User: A 68-residue minibinder covers a surface of helices and loops, mixing aromatic and charged side chains, on a calcineurin-like phosphoesterase domain-containing protein from unclassified Candidatus Omnitrophota.

Target: MRYLIFSDIHSNWEAFEVFLDCLRKEKPDKIIFLGDAVGYGADPEKVVNALLELKPFLCAGNHDWAVAGKLSLEYFNPFARDAIEWTRKNISPAAFEFLYSLPLKYEEESFICVHASIFEPYSFHYITNREEAAFNFQFLEKKLCFIGHTHQPEVYVQGENKIFFLKEEEIDIDLRYRYIINVGSIGQPRDRDPRICFCIYDEEKRKISYKRLGYNIIKAQNKILKNKLPPFLAYRLGMGI

Starting binder: MRRFMDSDEEIDELIDKLFRMFKRQMPPEQREELERYFRENREYLKEFFRSEEAQRVPDWDEILRELD

Computed backbone of the complex, before any changes:
Amino acid sequence: MRYLIFSDIHSNWEAFEVFLDCLRKEKPDKIIFLGDAVGYGADPEKVVNALLELKPFLCAGNHDWAVAGKLSLEYFNPFARDAIEWTRKNISPAAFEFLYSLPLKYEEESFICVHASIFEPYSFHYITNREEAAFNFQFLEKKLCFIGHTHQPEVYVQGENKIFFLKEEEIDIDLRYRYIINVGSIGQPRDRDPRICFCIYDEEKRKISYKRLGYNIIKAQNKILKNKLPPFLAYRLGMGI
Amino acid sequence: MRRFMDSDEEIDELIDKLFRMFKRQMPPEQREELERYFRENREYLKEFFRSEEAQRVPDWDEILRELD
């Protein structure tokens, strides 16, 4: 089984368009979306409509639920809050209903998918270091967990006595260990590479591969500026921050 | 856990470094608007850099050391 797993589109149509073209060539057996279809970017309706047509297996991100009124904006940064409020005013009722109905997790036989954290997935806690990964491994009932949320394509590996951190383009899975795999971001990478990021899990080969593709960043930036969203949200795209 | 930026001085320094980095990426005709945004929205930018997102996800010290 070949799985294509992606996350954090954040209303970036130019990025998602490139992803969709690549998807046709990859021909995976299953497609899994880890949440945050919206927030930050200028094309929430286009992104949601494309997800409705694609029909991936999916789970909710914090921006999706915040736009749908299921999370308080109190704990969002000011740029995110402004984008969420703008998004609420700029989506159709059908797009709102899609976001509202997103479930917290998706499970396969050999792995689970959540947007942010295994512990209390409805709280969308960050996993950004070995300590946070170690805590989350205590709640993992399978060998693998795929996450998004941080926009960083990073891997934590639970060995016998220690948590290892990996940042590799390709990772061979050893089923003696357990893994938390962050798939990175389609629409707002934060690892200093502005190219879209997603991963392919080949279960038969026991291999995870990251993919990076360029997109029309300037066009995405111009849409953010034209819609009077916070300009930092445009500037950050070119730097992958 | 990545290093927290606690003081206004650290945050101001980060904002100034980011401004210079963004300026280098931009065509000359767009640089005046960028400068105005960073000057006129300083407190808003500081509020972002105090947020959990800014403090947790990018390693700003590493990022700024590796960039031109």

How do they meet?

Reply: Binder helices 1 and 2 cover the target's hydrophobic Phe79, Phe232, Tyr235 and Met239, while helix 3 reaches its Tyr126, Arg190 and Arg236. Every structure and every judgment about binding here is computed, not measured.

User: The first trial is E47L, in helix 2, where the glutamate touches target Pro78 and forms a salt bridge with Arg81. What happens?

Reply: Predicted binding is about level, so the start remains the running best. Leucine keeps the proline contact without the bridge, which suggests that charge pair is dispensable.

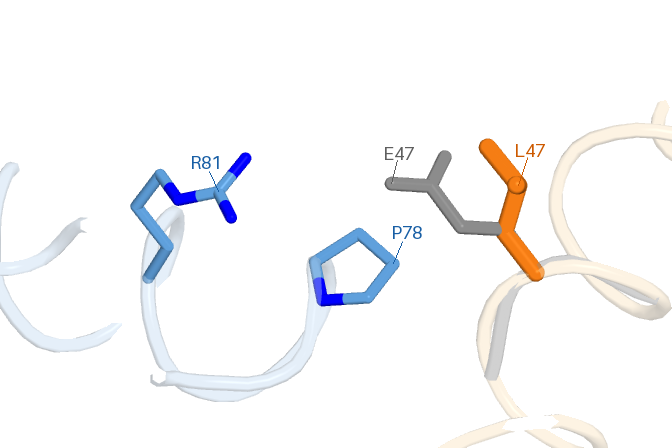
E47L beside target Pro78 and Arg81, with the old side chain gray, the new one orange and target residues blue. Here and below, any dashes link polar atoms that lie close in one sampled model; the description keeps to bonds found in a majority of the models.

User: And F48M? This helix 2 ring lies against target Asn77, Pro78, Phe79 and Phe232.

Reply: It underperforms in silico. Methionine misses target Phe232, and binder Glu53 loses its bridge to target Arg190. The ring probably spans this patch better than a flexible chain.

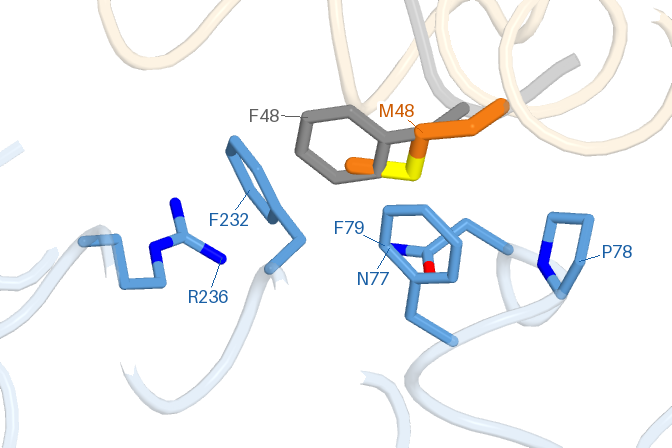
F48M among target Asn77, Pro78, Phe79 and Phe232.

User: Binder Tyr44, on the same helix, touches target Phe79 and hydrogen-bonds to Asp82 and the Pro78 backbone. How does Y44R fare?

Reply: The variant is a better predicted binder and becomes the running best. Arginine keeps the backbone bond and forms a salt bridge with target Asp82, so complementary charge may explain the gain.

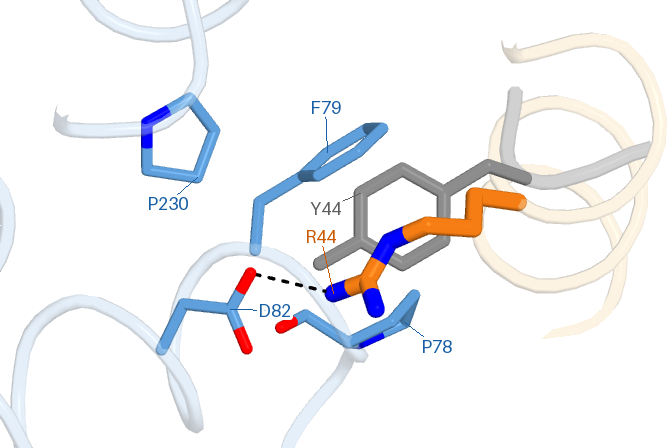
Y44R with target Pro78, Phe79 and Asp82.

User: What about M26F with L45I? The loop methionine touches target Tyr235, and the helix 2 leucine meets target Phe79.

Reply: The pair is computed to be unfavorable. Phenylalanine retains the tyrosine contact, but isoleucine only grazes target Phe79. Branching near the backbone may limit its reach, though neither substitution is tested alone.

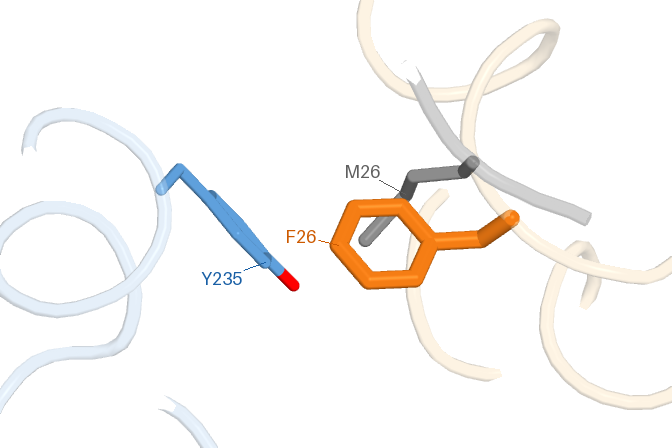
M26F next to target Tyr235.

User: L45V changes that leucine again, alongside E66W in helix 4, where the glutamate pairs with target Arg192. What follows?

Reply: A poorer predicted binder. Valine still meets target Phe79, while tryptophan trades the salt bridge for contact with target Met239. Either the smaller side chain or the lost charge could be responsible.

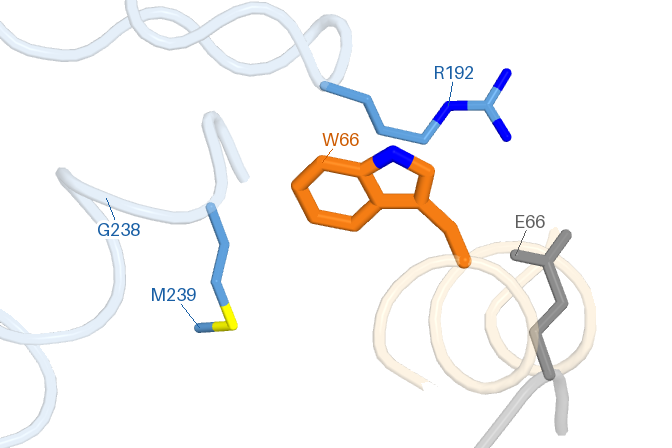
E66W near target Arg192 and Met239, with the old binder laid onto the new pose.

User: M5I and P58Y both fall in loops. The methionine has no lasting contact, and the proline rests on target Arg190 and Ile241. How do they do?

Reply: Together they outperform the running best in silico, and both carry forward. Tyrosine keeps those contacts and adds hydrogen bonds to target Arg190 and Arg236. Isoleucine finds no regular partner, making tyrosine the likelier, though unproven, contributor.

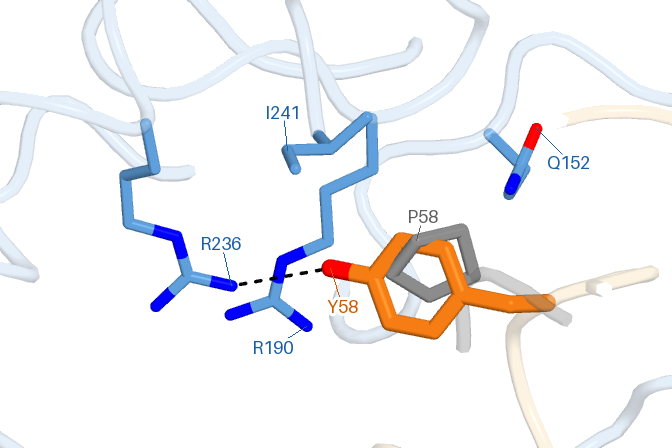
P58Y with target Gln152, Arg190, Arg236 and Ile241.

User: What does E47P do to the glutamate's site beside target Pro78 and Arg81?

Reply: It is computed to be strongly unfavorable. Proline still touches target Pro78, but the salt bridge goes, and binder Arg44 loses its bond to the target backbone. Since leucine is tolerated here, distortion of helix 2 is the likely cause.

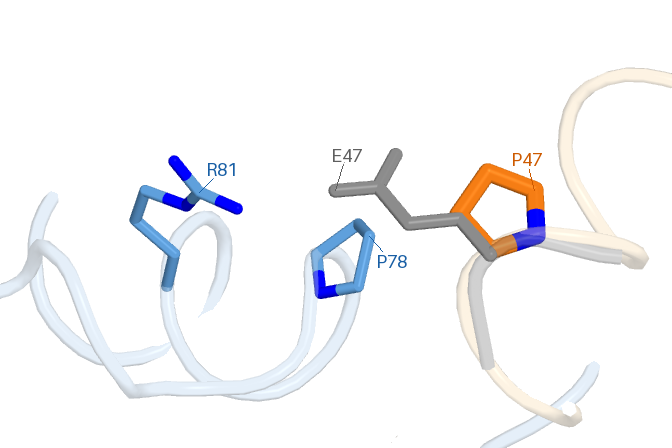
E47P beside target Pro78 and Arg81.

User: Next come Q30K and L45F, in helix 2. The glutamine has no stable target partner, and the leucine touches target Phe79.

Reply: This pair is computed to be favorable and joins the running best. Lysine makes no consistent contact, while phenylalanine reaches both target Phe79 and Phe232. That broader aromatic packing plausibly helps, although its effect is not isolated.

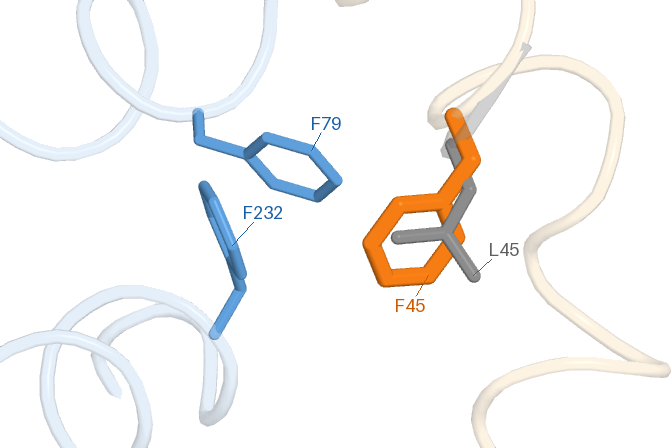
L45F with target Phe79 and Phe232.

User: What of F45M with F48P? Both rings contact those target phenylalanines, and binder Phe48 also meets target Asn77.

Reply: The result is a far poorer predicted binder. It cannot be placed reliably on the target, so its contacts are unknown. Removing both rings and putting proline in a helix could each contribute.

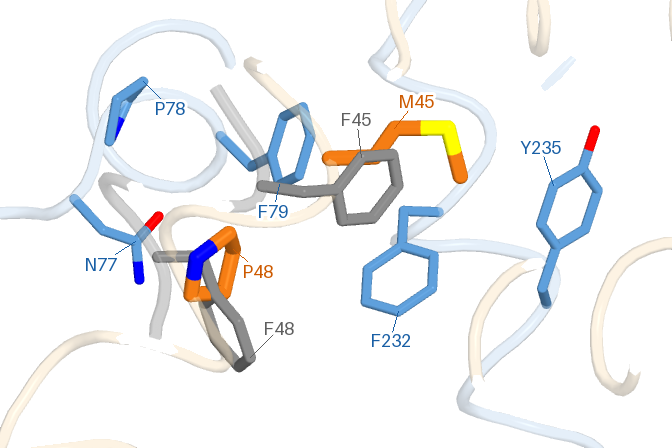
F48P and F45M, with target Asn77, Phe79 and Phe232.

User: E52D shortens a helix 3 glutamate that leans on target Tyr126. Does it matter?

Reply: It is essentially neutral in silico and is not kept. Aspartate touches the same tyrosine, so the extra length seems unnecessary.

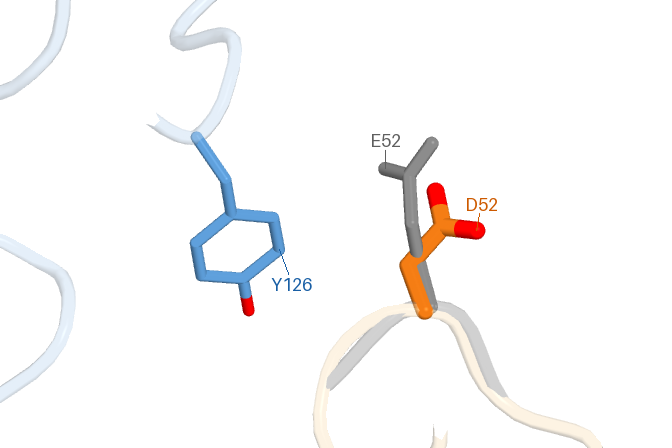
E52D next to target Tyr126.

User: How about L34S plus V57N? The helix 2 leucine meets target Tyr235, and the helix 3 valine meets target Tyr126, Thr150 and Gln152.

Reply: They underperform by a wide margin in silico. Serine still touches target Tyr235. Asparagine keeps target Thr150 and a backbone hydrogen bond to Gln152, but loses Tyr126. Both substitutions probably sacrifice hydrophobic packing, in unknown shares.

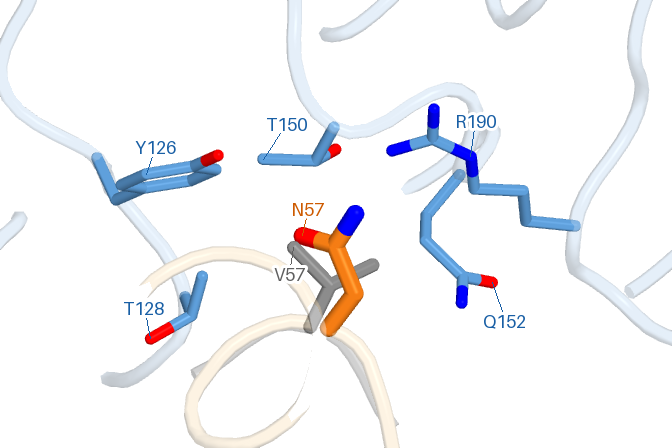
V57N among target Tyr126, Thr150 and Gln152.

User: Binder Arg56, in helix 3, touches target Tyr126 and pairs with Glu132. What comes of R56S?

Reply: Computed binding hardly moves, and the running best stands. Serine keeps the tyrosine contact and makes a backbone hydrogen bond to target Thr128, perhaps offsetting the lost bridge.

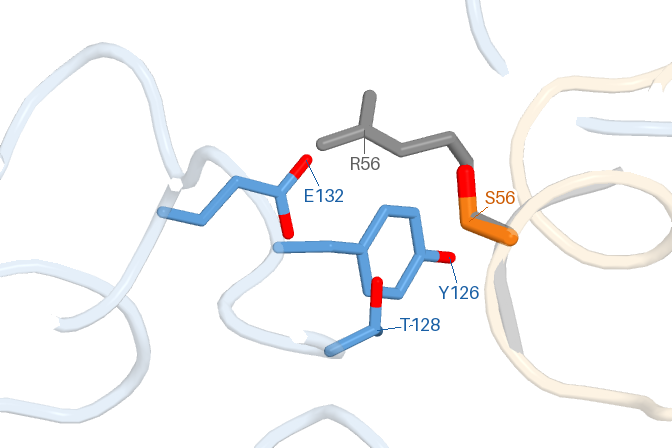
R56S with target Tyr126, Thr128 and Glu132.

User: And M21Q with F45T? The helix 1 methionine lies against target Met239, and the ring against target Phe79 and Phe232.

Reply: That combination is a much poorer predicted binder. Glutamine still reaches target Met239, but threonine scarcely brushes Phe79 and misses Phe232. Polar replacements likely suit these greasy sites badly, though either could dominate.

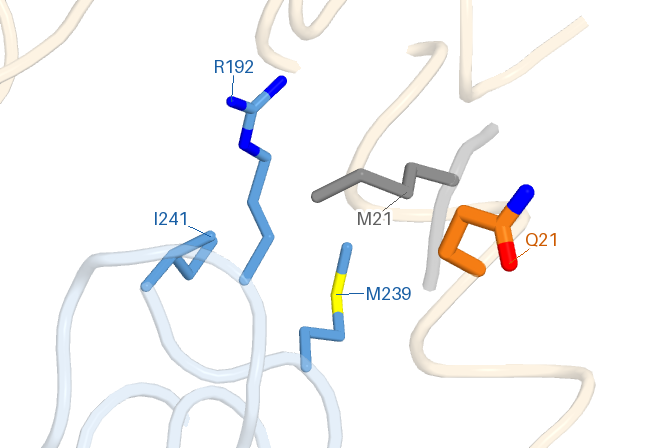
M21Q near target Arg192, Met239 and Ile241.

User: F45W replaces that same ring, together with L18M in helix 1, where leucine just skims target Phe232 and Ile241. What is predicted?

Reply: The variant underperforms in silico. Methionine contacts target Ile241, and tryptophan retains both target phenylalanines. The contacts do not explain the decline.

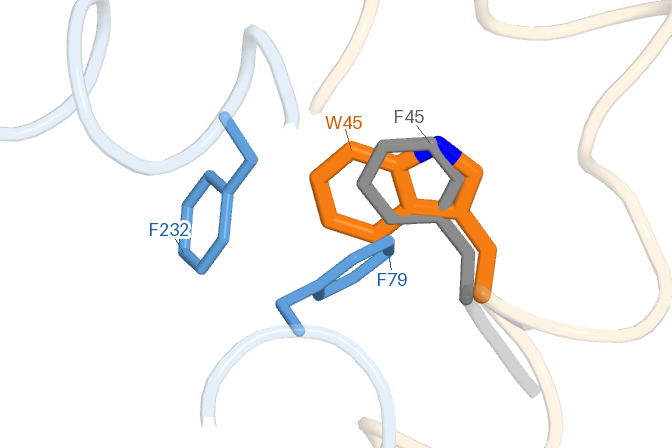
F45W with target Phe79 and Phe232.

User: What about R44F with E53R? The arginine engages target Pro78, Phe79 and Asp82. The helix 3 glutamate hydrogen-bonds to target Tyr40 and Asn77 and bridges to Arg190 and Arg236.

Reply: These are computed to be highly unfavorable, and no dependable bound arrangement emerges. Plausibly, the new arginine repels the target's arginines while phenylalanine forfeits the charge pair with target Asp82, but the effects cannot be separated.

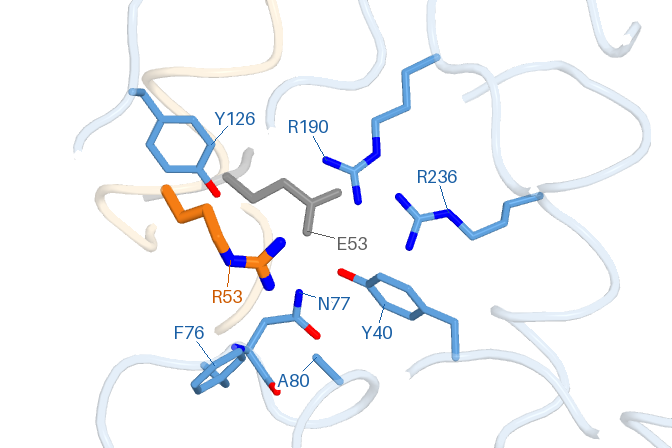
E53R near target Tyr40, Asn77, Arg190 and Arg236, with the variant laid onto the earlier design's pose.

User: Which design is best overall?

Reply: The one carrying M5I, Q30K, Y44R, L45F and P58Y. It is a far better predicted binder than the start, with a confidently modelled interface.

Final binder: MRRFIDSDEEIDELIDKLFRMFKRQMPPEKREELERYFRENRERFKEFFRSEEAQRVYDWDEILRELD

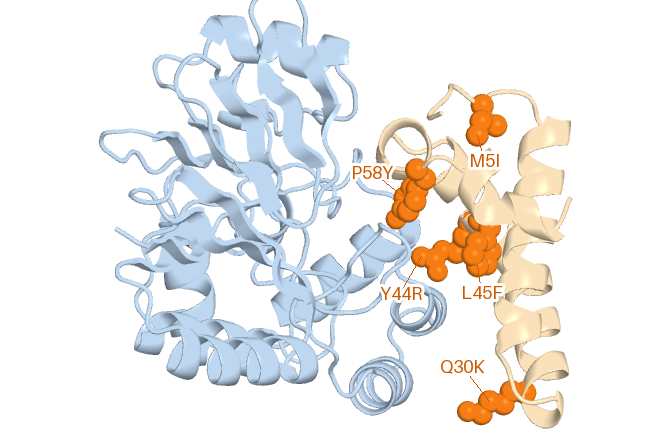
The final complex, with the target pale blue, the binder pale orange and side chains that differ from the start as orange spheres.

User: What does this target want from a binder?

Reply: The predictions favor phenylalanines at binder positions 45 and 48, against target Phe79 and Phe232. They also favor hydrophobic side chains at binder 21, 34 and 57, facing target Met239, Tyr235 and Tyr126 respectively. Except at position 48, that evidence comes from paired substitutions.

Around this packing, they favor arginine at binder 44 for target Asp82, and probably glutamate at 53 and tyrosine at 58 for target Arg190 and Arg236. Binder positions 47, 52 and 56 tolerate some change. The predictions argue against proline within helix 2 and, less directly, against beta-branched residues or tryptophan at 45, polar residues at the hydrophobic sites, and positive charge at 53.